# A helical minibinder against shikimate kinase

The target is a shikimate kinase from Mucilaginibacter, possibly a single domain of the protein.

Target sequence: MKIFIIGFMGCGKTTWGRKLANHLGFEFMDLDHVFEAKAGMPITEYFTANGQDAFREMESSILKETDYPENVVVSTGGGLPCFFDNMTWMNANGQSLYIKLSPKTLAERLDKGKTTRPLF

Starting binder, 89 residues: SVSEDVIILAQMFDTAYESYRNKGNLQGLFVAMKLADFIKYVFKDAVKNTPDYSEDEIREYFKSLLKDLRDSGEISDDVYNILVDLLDQ

This is the structural model for those sequences.
Amino acid sequence: MKIFIIGFMGCGKTTWGRKLANHLGFEFMDLDHVFEAKAGMPITEYFTANGQDAFREMESSILKETDYPENVVVSTGGGLPCFFDNMTWMNANGQSLYIKLSPKTLAERLDKGKTTRPLF
Amino acid sequence: SVSEDVIILAQMFDTAYESYRNKGNLQGLFVAMKLADFIKYVFKDAVKNTPDYSEDEIREYFKSLLKDLRDSGEISDDVYNILVDLLDQ
């Protein structure tokens, strides 16, 4: 079974992906890490040298061509669902889980709720 | 934080449960059930690790977070009712 974590950059996809994988006894993969290992360089350097189109094509290939473990939680890049048929592919090949709040919106919600118990 | 944990887990539950409800996706139901177990774990852990609050106070706080998510449209009414019932078990 493949579980794909989708959401804004910095929303906790990697943190929660690891926690969920540990709870299920599943493997954990970060596709940004897989990208960097395959490219032999940081994503920022690859993007600077090759541009967005090349980055997005390689990102999509990594999503679809990676030899996934039988049971895995996969943290996805923040923009990955927006390109090619990546979202359709993930829905056909696994279960997607969305973290719908940006880090900014989450922080604002928690601040507005501070009329009660700050220990949470 | 515990608050962030509840909010994130409820959103992921909503995604998985709606996949089951809308398309009959049994993987979605399986993942939703595991996320429900995780929400119960977070609740029990909060009760254990925050002795200044009663279990009922922590439960009502978690329900208030779920209510806010439903009111903002981030989880469905059905998901809200399921998760509130889960906390009442």
């Amino acid at each position: 079974m493949k579980i794909f974590i989708i959401g804004f950059m910095g929303c906790g996809k990697t943190t929660w992906g690891r926690k969920l994988a540990n709870h299920l006894g599943f493997e954990f993969m970060d596709l940004d890490h897989v990208f960097e290992a395959k490219a032999g360089m940081p994503i920022t350097e690859y993007f600077t040298a090759n541009g967005q189109d090349a980055f997005r094509e390689m990102e999509s290939s990594i999503l679809k061509e990676t030899d996934y473990p039988e049971n895995v939680v996969v943290s996805t890049g923040g923009g990955l669902p927006c390109f090619f048929d990546n979202m359709t592919w993930m829905n056909a090949n696994g279960q997607s889980l969305y973290i719908k709040l940006s880090p900014k919106t989450l922080a604002e919600r928690l601040d507005k709720g501070k009329t009660t118990r700050p220990l949470f | 934080s515990v608050s962030e944990d509840v909010i994130i887990l409820a959103q992921m539950f909503d995604t998985a449960y709606e996949s089951y409800r809308n398309k009959g996706n049994l993987q979605g139901l399986f993942v939703a059930m595991k996320l429900a177990d995780f929400i119960k774990y977070v609740f029990k852990d909060a009760v254990k690790n925050t002795p200044d609050y009663s279990e009922d106070e922590i439960r009502e706080y978690f329900k208030s977070l779920l209510k806010d998510l439903r009111d903002s449209g981030e989880i469905s009414d059905d998901v809200y009712n399921i998760l509130v019932d889960l906390l009442d078990q």

The site spans a target helix carrying Trp16, Leu20 and His23, a strand running from Gln95 to Ile99, and the loops and helix that follow. The binder meets it mainly with its first two helices. Every structure and outcome here is computed, and none comes from measurement.

Each trial mutates the incumbent, meaning the best design so far, and is compared with it. All mutations are in the binder.

## The hydrophobic face of helix 2

Trial 1. Binder Leu35 rests against target Leu97. What does L35E do?

Result: It is expected to reduce affinity greatly, and no reliable complex emerges. Burying a carboxylate against a leucine would cost it its water without supplying a polar partner, a likely reason for the drop.

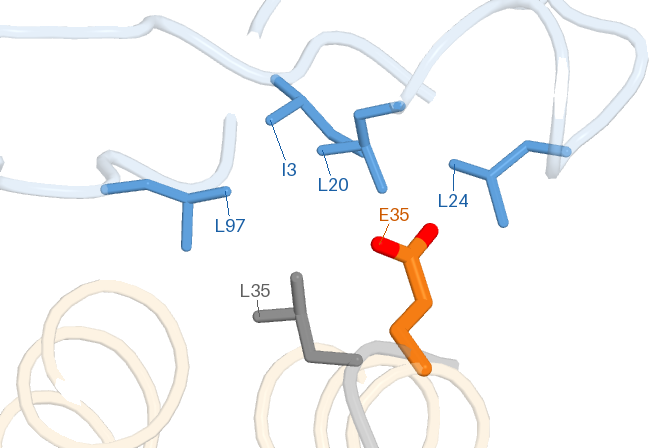
Close-up of L35E near target Leu20 and Leu97, with the old side chain gray, the new one orange and target residues blue. Only one of the repeated predictions is pictured each time, with dashes for its possible hydrogen bonds; a bond that most other predictions lack is treated as absent in the text.

Trial 2. Binder Lys34 touches target Leu24, while binder Phe38 covers target Trp16, Lys19, Leu20 and His23. How do K34L and F38S fare together?

Result: The pair comes out far behind in the prediction, with no dependable binding geometry. Serine cannot cover what an aromatic ring does, but the leucine may share the blame.

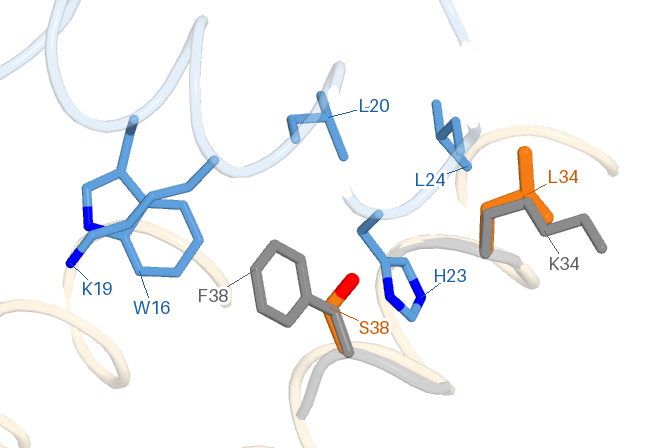
Close-up of K34L and F38S with target Trp16, Lys19, Leu20, His23 and Leu24.

## Helix 1 along the target strand

Trial 3. Binder Gln11 lies against target Lys100 and Leu101 and hydrogen-bonds to the Lys100 backbone. What follows from Q11Y?

Result: The variant is about level by the score and is not kept. Tyrosine gives up the hydrogen bond but touches target Ile99, Lys100 and Leu101, so broader packing may offset the loss.

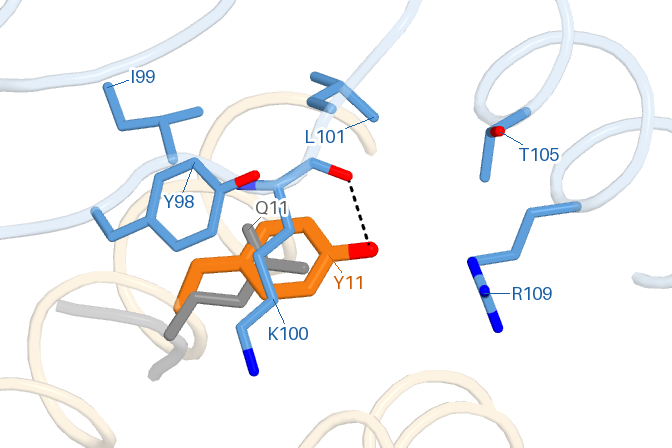
Close-up of Q11Y with target Ile99, Lys100 and Leu101.

Trial 4. Binder Met12 sits among target Trp16, Leu97 and Ile99. What is the effect of M12I?

Result: It underperforms in silico. Isoleucine reaches only Leu97, and binder Leu35 and Tyr53 lose contact with target Leu97 and Arg117, respectively. A shorter side chain branched near the backbone probably fits this space less well than flexible methionine.

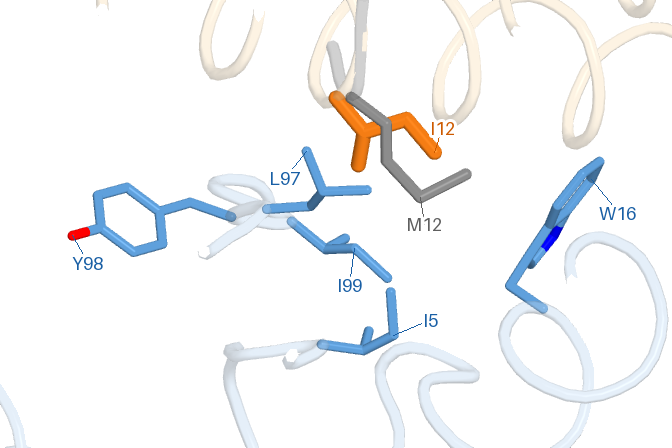
Close-up of M12I with target Trp16, Leu97 and Ile99.

## Around target Gln95

Trial 5. The backbone of binder Gly28 hydrogen-bonds to target Gln95. What happens with G28N?

Result: The mutation is predicted to diminish binding sharply. Asparagine also bonds to Gln95, and new contacts appear elsewhere, but binder Ser19 loses its own bond to Gln95 and binder Met12 leaves target Trp16. Adding a side chain where the chains approach so closely may shift the whole binder.

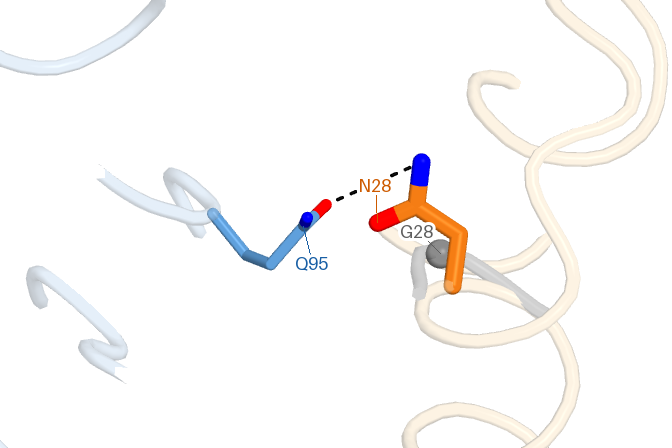
Close-up of G28N with target Gln95.

Trial 6. Binder Ser19 also hydrogen-bonds to target Gln95. How does S19R compare?

Result: It is inferior by the score. Arginine instead touches target Ser96 and bonds to its backbone. The binder's Gly28 loses its bond to target Gln95, Leu35 leaves target Leu97, and Met12 leaves target Trp16. The long side chain seems to win a local contact by unsettling the central ones.

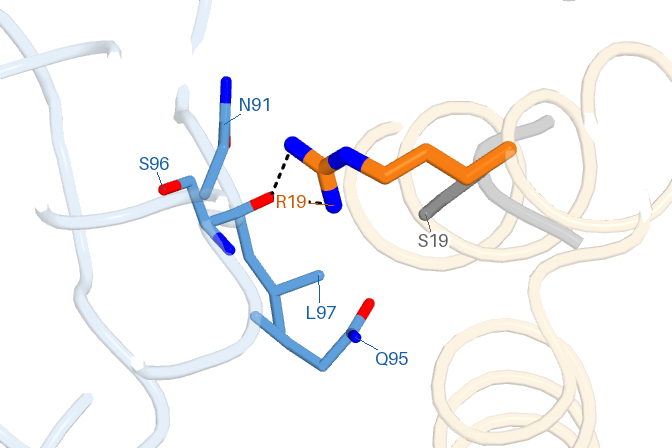
Close-up of S19R with target Gln95, Ser96 and Leu97.

Trial 7. Binder Val31 nestles against target Ile3, Gln95 and Leu97, and binder Phe38 covers the target helix around Leu20. What do V31Y and F38L do together?

Result: They underperform badly in silico, and the binder cannot be placed with confidence. Tyrosine may crowd the space valine fills, while leucine offers less surface than phenylalanine. The two effects cannot be separated.

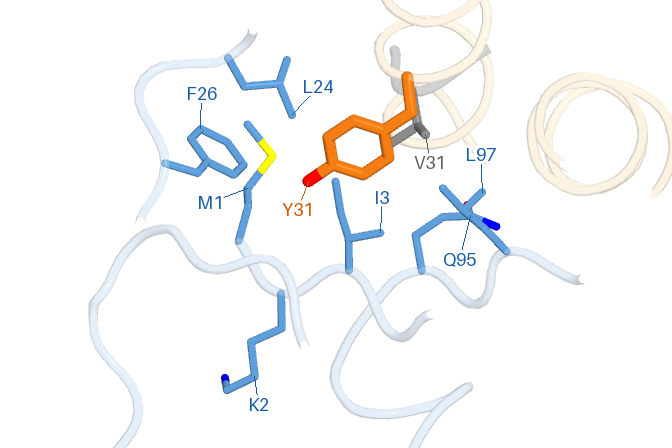
Close-up of V31Y with target Met1, Ile3, Gln95 and Leu97.

## Both helices over Trp16 and the strand

Trial 8. Binder Gln11 contacts target Lys100 and Leu101, bonding to the backbone of the former. What about Q11E?

Result: Predicted affinity is essentially unchanged, and the incumbent stays. Glutamate bonds to the backbone of both residues but forms no salt bridge with the lysine. The cost of partly burying a charge may cancel the added bond.

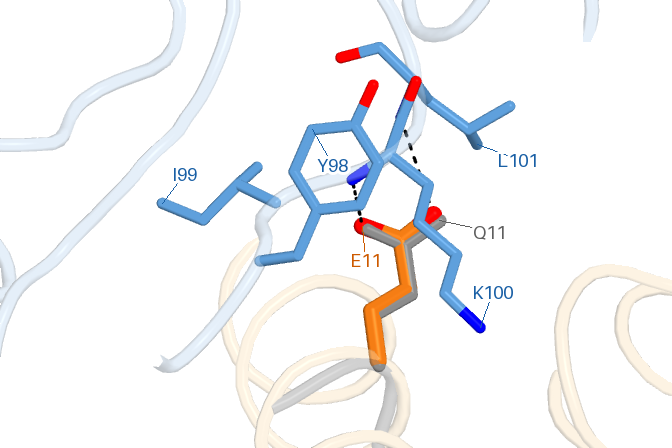
Close-up of Q11E with target Lys100 and Leu101.

Trial 9. Binder Ile8 presses on target Trp16 and Ile99. What does I8A bring?

Result: It is expected to enhance affinity and becomes the incumbent. Alanine keeps Trp16 and touches target Pro103 instead of Ile99. Binder Gln27 gains a bond to the backbone of target Gln95, and binder Asp68 a salt bridge with target Lys114, although some contacts go, including binder Met12 with Trp16. The smaller side chain plausibly lets helix 1 settle into a better position.

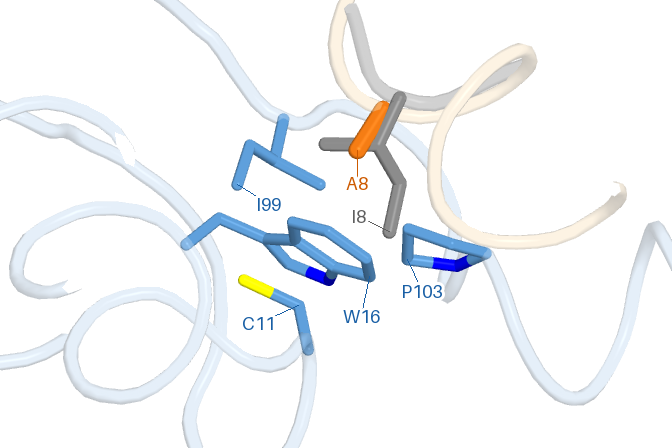
Close-up of I8A with target Trp16, Ile99 and Pro103.

Trial 10. In the incumbent, binder Leu35 touches target Leu20 and Leu97. How does L35F fare?

Result: It comes out far behind in the prediction. Phenylalanine meets the same two leucines, but binder Phe38 loses Leu20 and binder Gln27 loses target Gln95. The ring may wedge helix 2 away. Together with L35E, this suggests that both size and nonpolar character matter here.

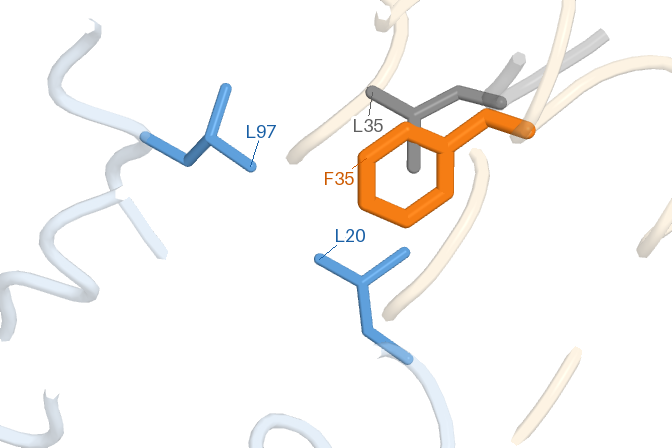
Close-up of L35F with target Leu20 and Leu97.

Trial 11. Binder Thr15 lies against target Leu97 and Tyr98 and hydrogen-bonds to the Tyr98 backbone, while binder Phe30 touches target Met1. What comes of T15S with F30E?

Result: The pair outperforms the incumbent in silico, and both mutations are carried forward. Each new residue keeps its predecessor's contacts. Binder Val31 and Lys34 now reach Met1 as Gln27 leaves it, and binder Ser64 bonds to target Lys114. Trimming a methyl group may ease the fit, and glutamate may suit a partly exposed edge, but neither can be credited alone.

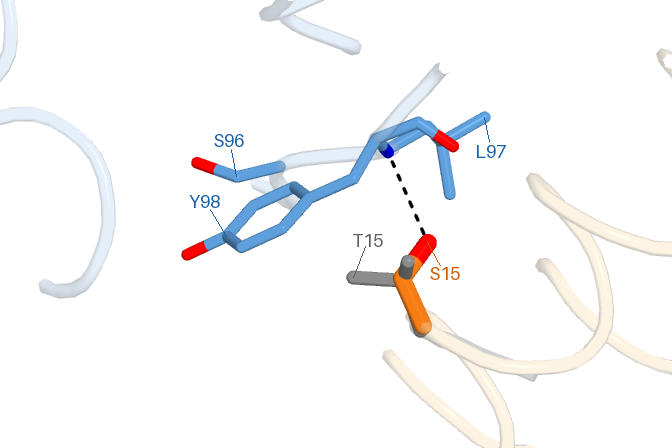
Close-up of T15S with target Ser96, Leu97 and Tyr98.

## The patch around target His23

Trial 12. Binder Phe38 now contacts target Lys19, Leu20 and His23. What is the outcome of F38W?

Result: It is predicted to diminish binding. Tryptophan adds a contact with target Trp16, but binder Glu4 loses Trp16, and binder Asp5 loses both its hydrogen bond to Trp16 and its salt bridge with Lys19. The larger ring appears to disturb helix 1's hold on the same patch.

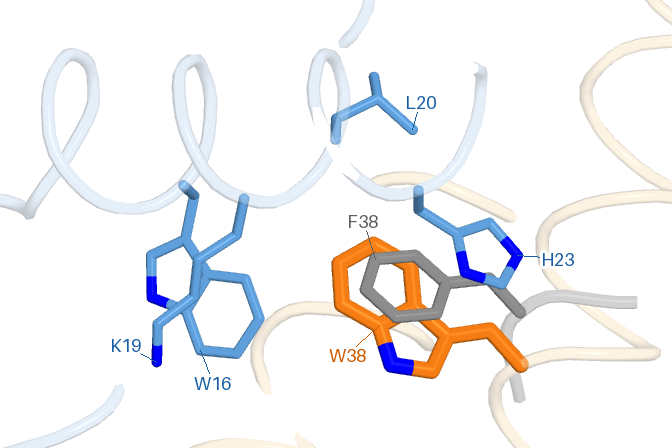
Close-up of F38W with target Trp16, Lys19, Leu20 and His23.

Trial 13. Binder Asp37 only grazes target His23, next to binder Phe38 on target Lys19, Leu20 and His23. How do D37V and F38Y compare?

Result: The pair is inferior by the score. Valine remains peripheral, tyrosine loses Lys19, and binder Asp5 still touches target Trp16 but no longer bonds to it. The added hydroxyl may displace the ring, or valine, a poor helix former, may weaken helix 2.

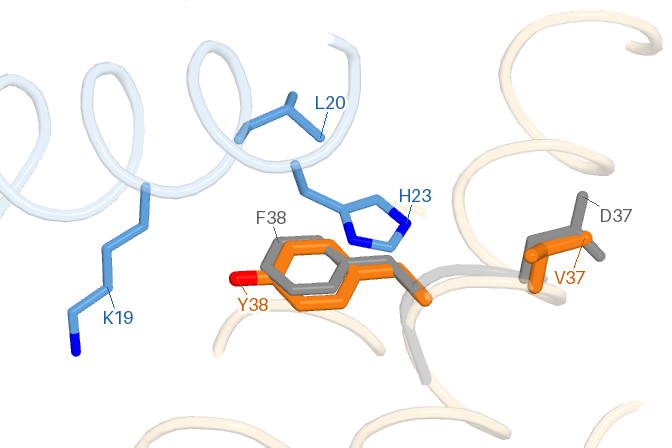
Close-up of D37V and F38Y with target Lys19, Leu20 and His23.

## The loop at Leu101 and the helical contacts

Trial 14. Binder Glu74, in a loop, now touches only target Leu101. What does E74D do?

Result: It comes out behind in the prediction. Aspartate keeps that contact and nothing else changes, so the contacts do not explain the decline.

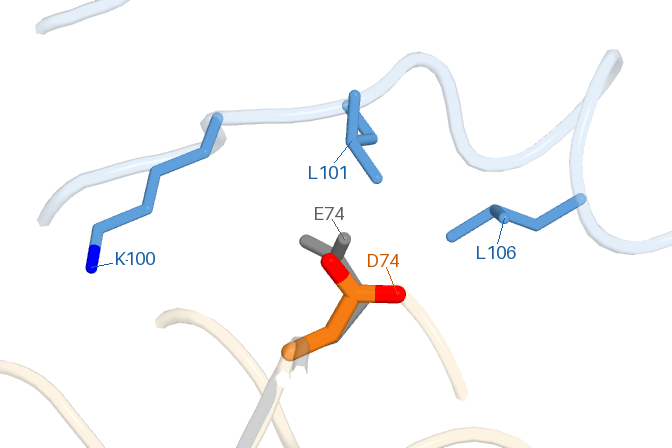
Close-up of E74D with target Lys100, Leu101 and Leu106.

Trial 15. With binder Glu74 still against target Leu101, what does E74P do?

Result: It is predicted to boost binding and becomes the incumbent. Proline keeps the Leu101 contact, while binder Met12 loses target Ile99. The contacts offer no clear reason, but proline may stiffen the loop and give the leucine a nonpolar neighbour, whereas aspartate would hold a charge close by.

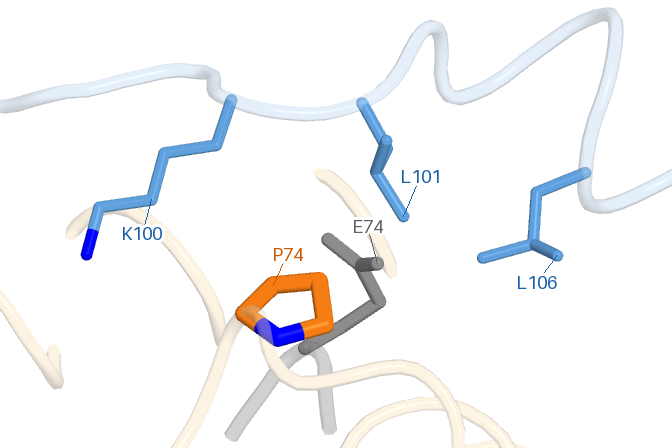
Close-up of E74P with target Lys100, Leu101 and Leu106.

Trial 16. Binder Ser15 touches target Leu97 and Tyr98 and bonds to the Tyr98 backbone. What follows from S15A?

Result: It is expected to reduce affinity. Alanine retains the packing but cannot make the hydrogen bond. No other contact changes, which points to the hydroxyl, shared by serine and threonine, as the useful feature.

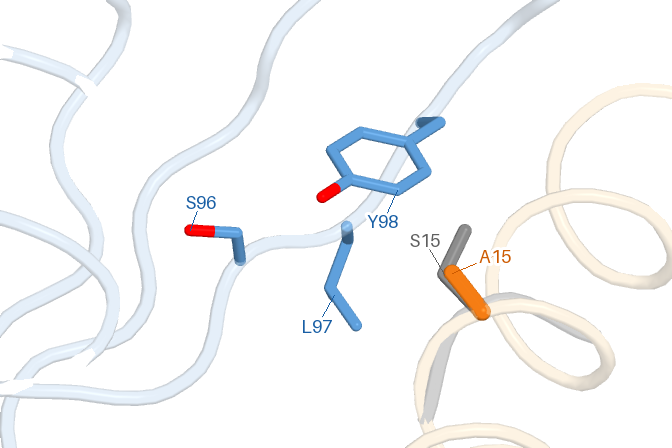
Close-up of S15A with target Ser96, Leu97 and Tyr98.

Trial 17. Binder Phe38 still covers target Lys19, Leu20 and His23. How does F38W fare now that Pro74 is present?

Result: It underperforms in silico and is not kept. Tryptophan gains no partner, while the binder's Glu4, Val31 and Lys34 lose target Trp16, Ile3 and Met1, respectively. As in trial 12, the extra bulk seems to loosen contacts elsewhere.

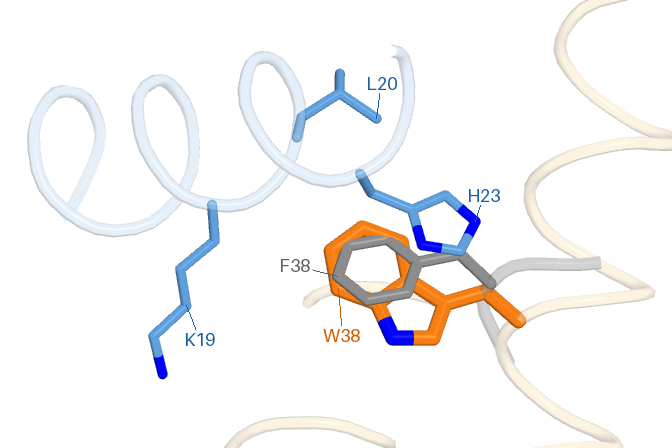
Close-up of F38W with target Lys19, Leu20 and His23.

## The whole interface

The best design carries I8A, T15S, F30E and E74P. It is far superior to the start by the score, and its interface is modelled with confidence.

Final binder: SVSEDVIALAQMFDSAYESYRNKGNLQGLEVAMKLADFIKYVFKDAVKNTPDYSEDEIREYFKSLLKDLRDSGPISDDVYNILVDLLDQ

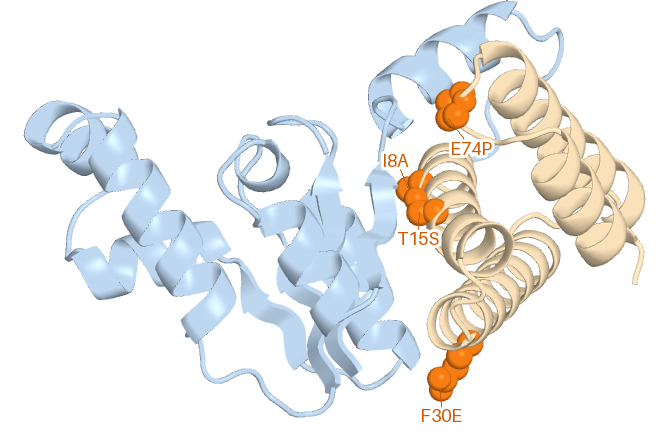
The final complex, with the target pale blue, the binder pale orange and the side chains that differ from the start as orange spheres.

The predictions favor a closely fitted nonpolar core: binder Met12 and Leu35 on target Leu97, with Leu35 also reaching target Leu20, and binder Phe38 over target Lys19, Leu20 and His23. Binder Val31 extends this core toward target Ile3, though it is never varied alone.

Where the chains come close, the predictions favor small binder residues: alanine at 8 against target Trp16 and Pro103, glycine at 28 beside target Gln95, and a small hydroxyl side chain at 15 to bond with the target's Tyr98 backbone. Proline suits the binder loop at 74. Binder position 11 tolerates glutamine, glutamate or tyrosine, and 30 accepts glutamate alongside Ser15.

The changes to avoid, by these predictions, are a charge or a ring at binder position 35, isoleucine at 12, arginine at 19, asparagine at 28, tryptophan at 38 and aspartate at 74. A new local contact seems worth little if it loosens the surrounding fit.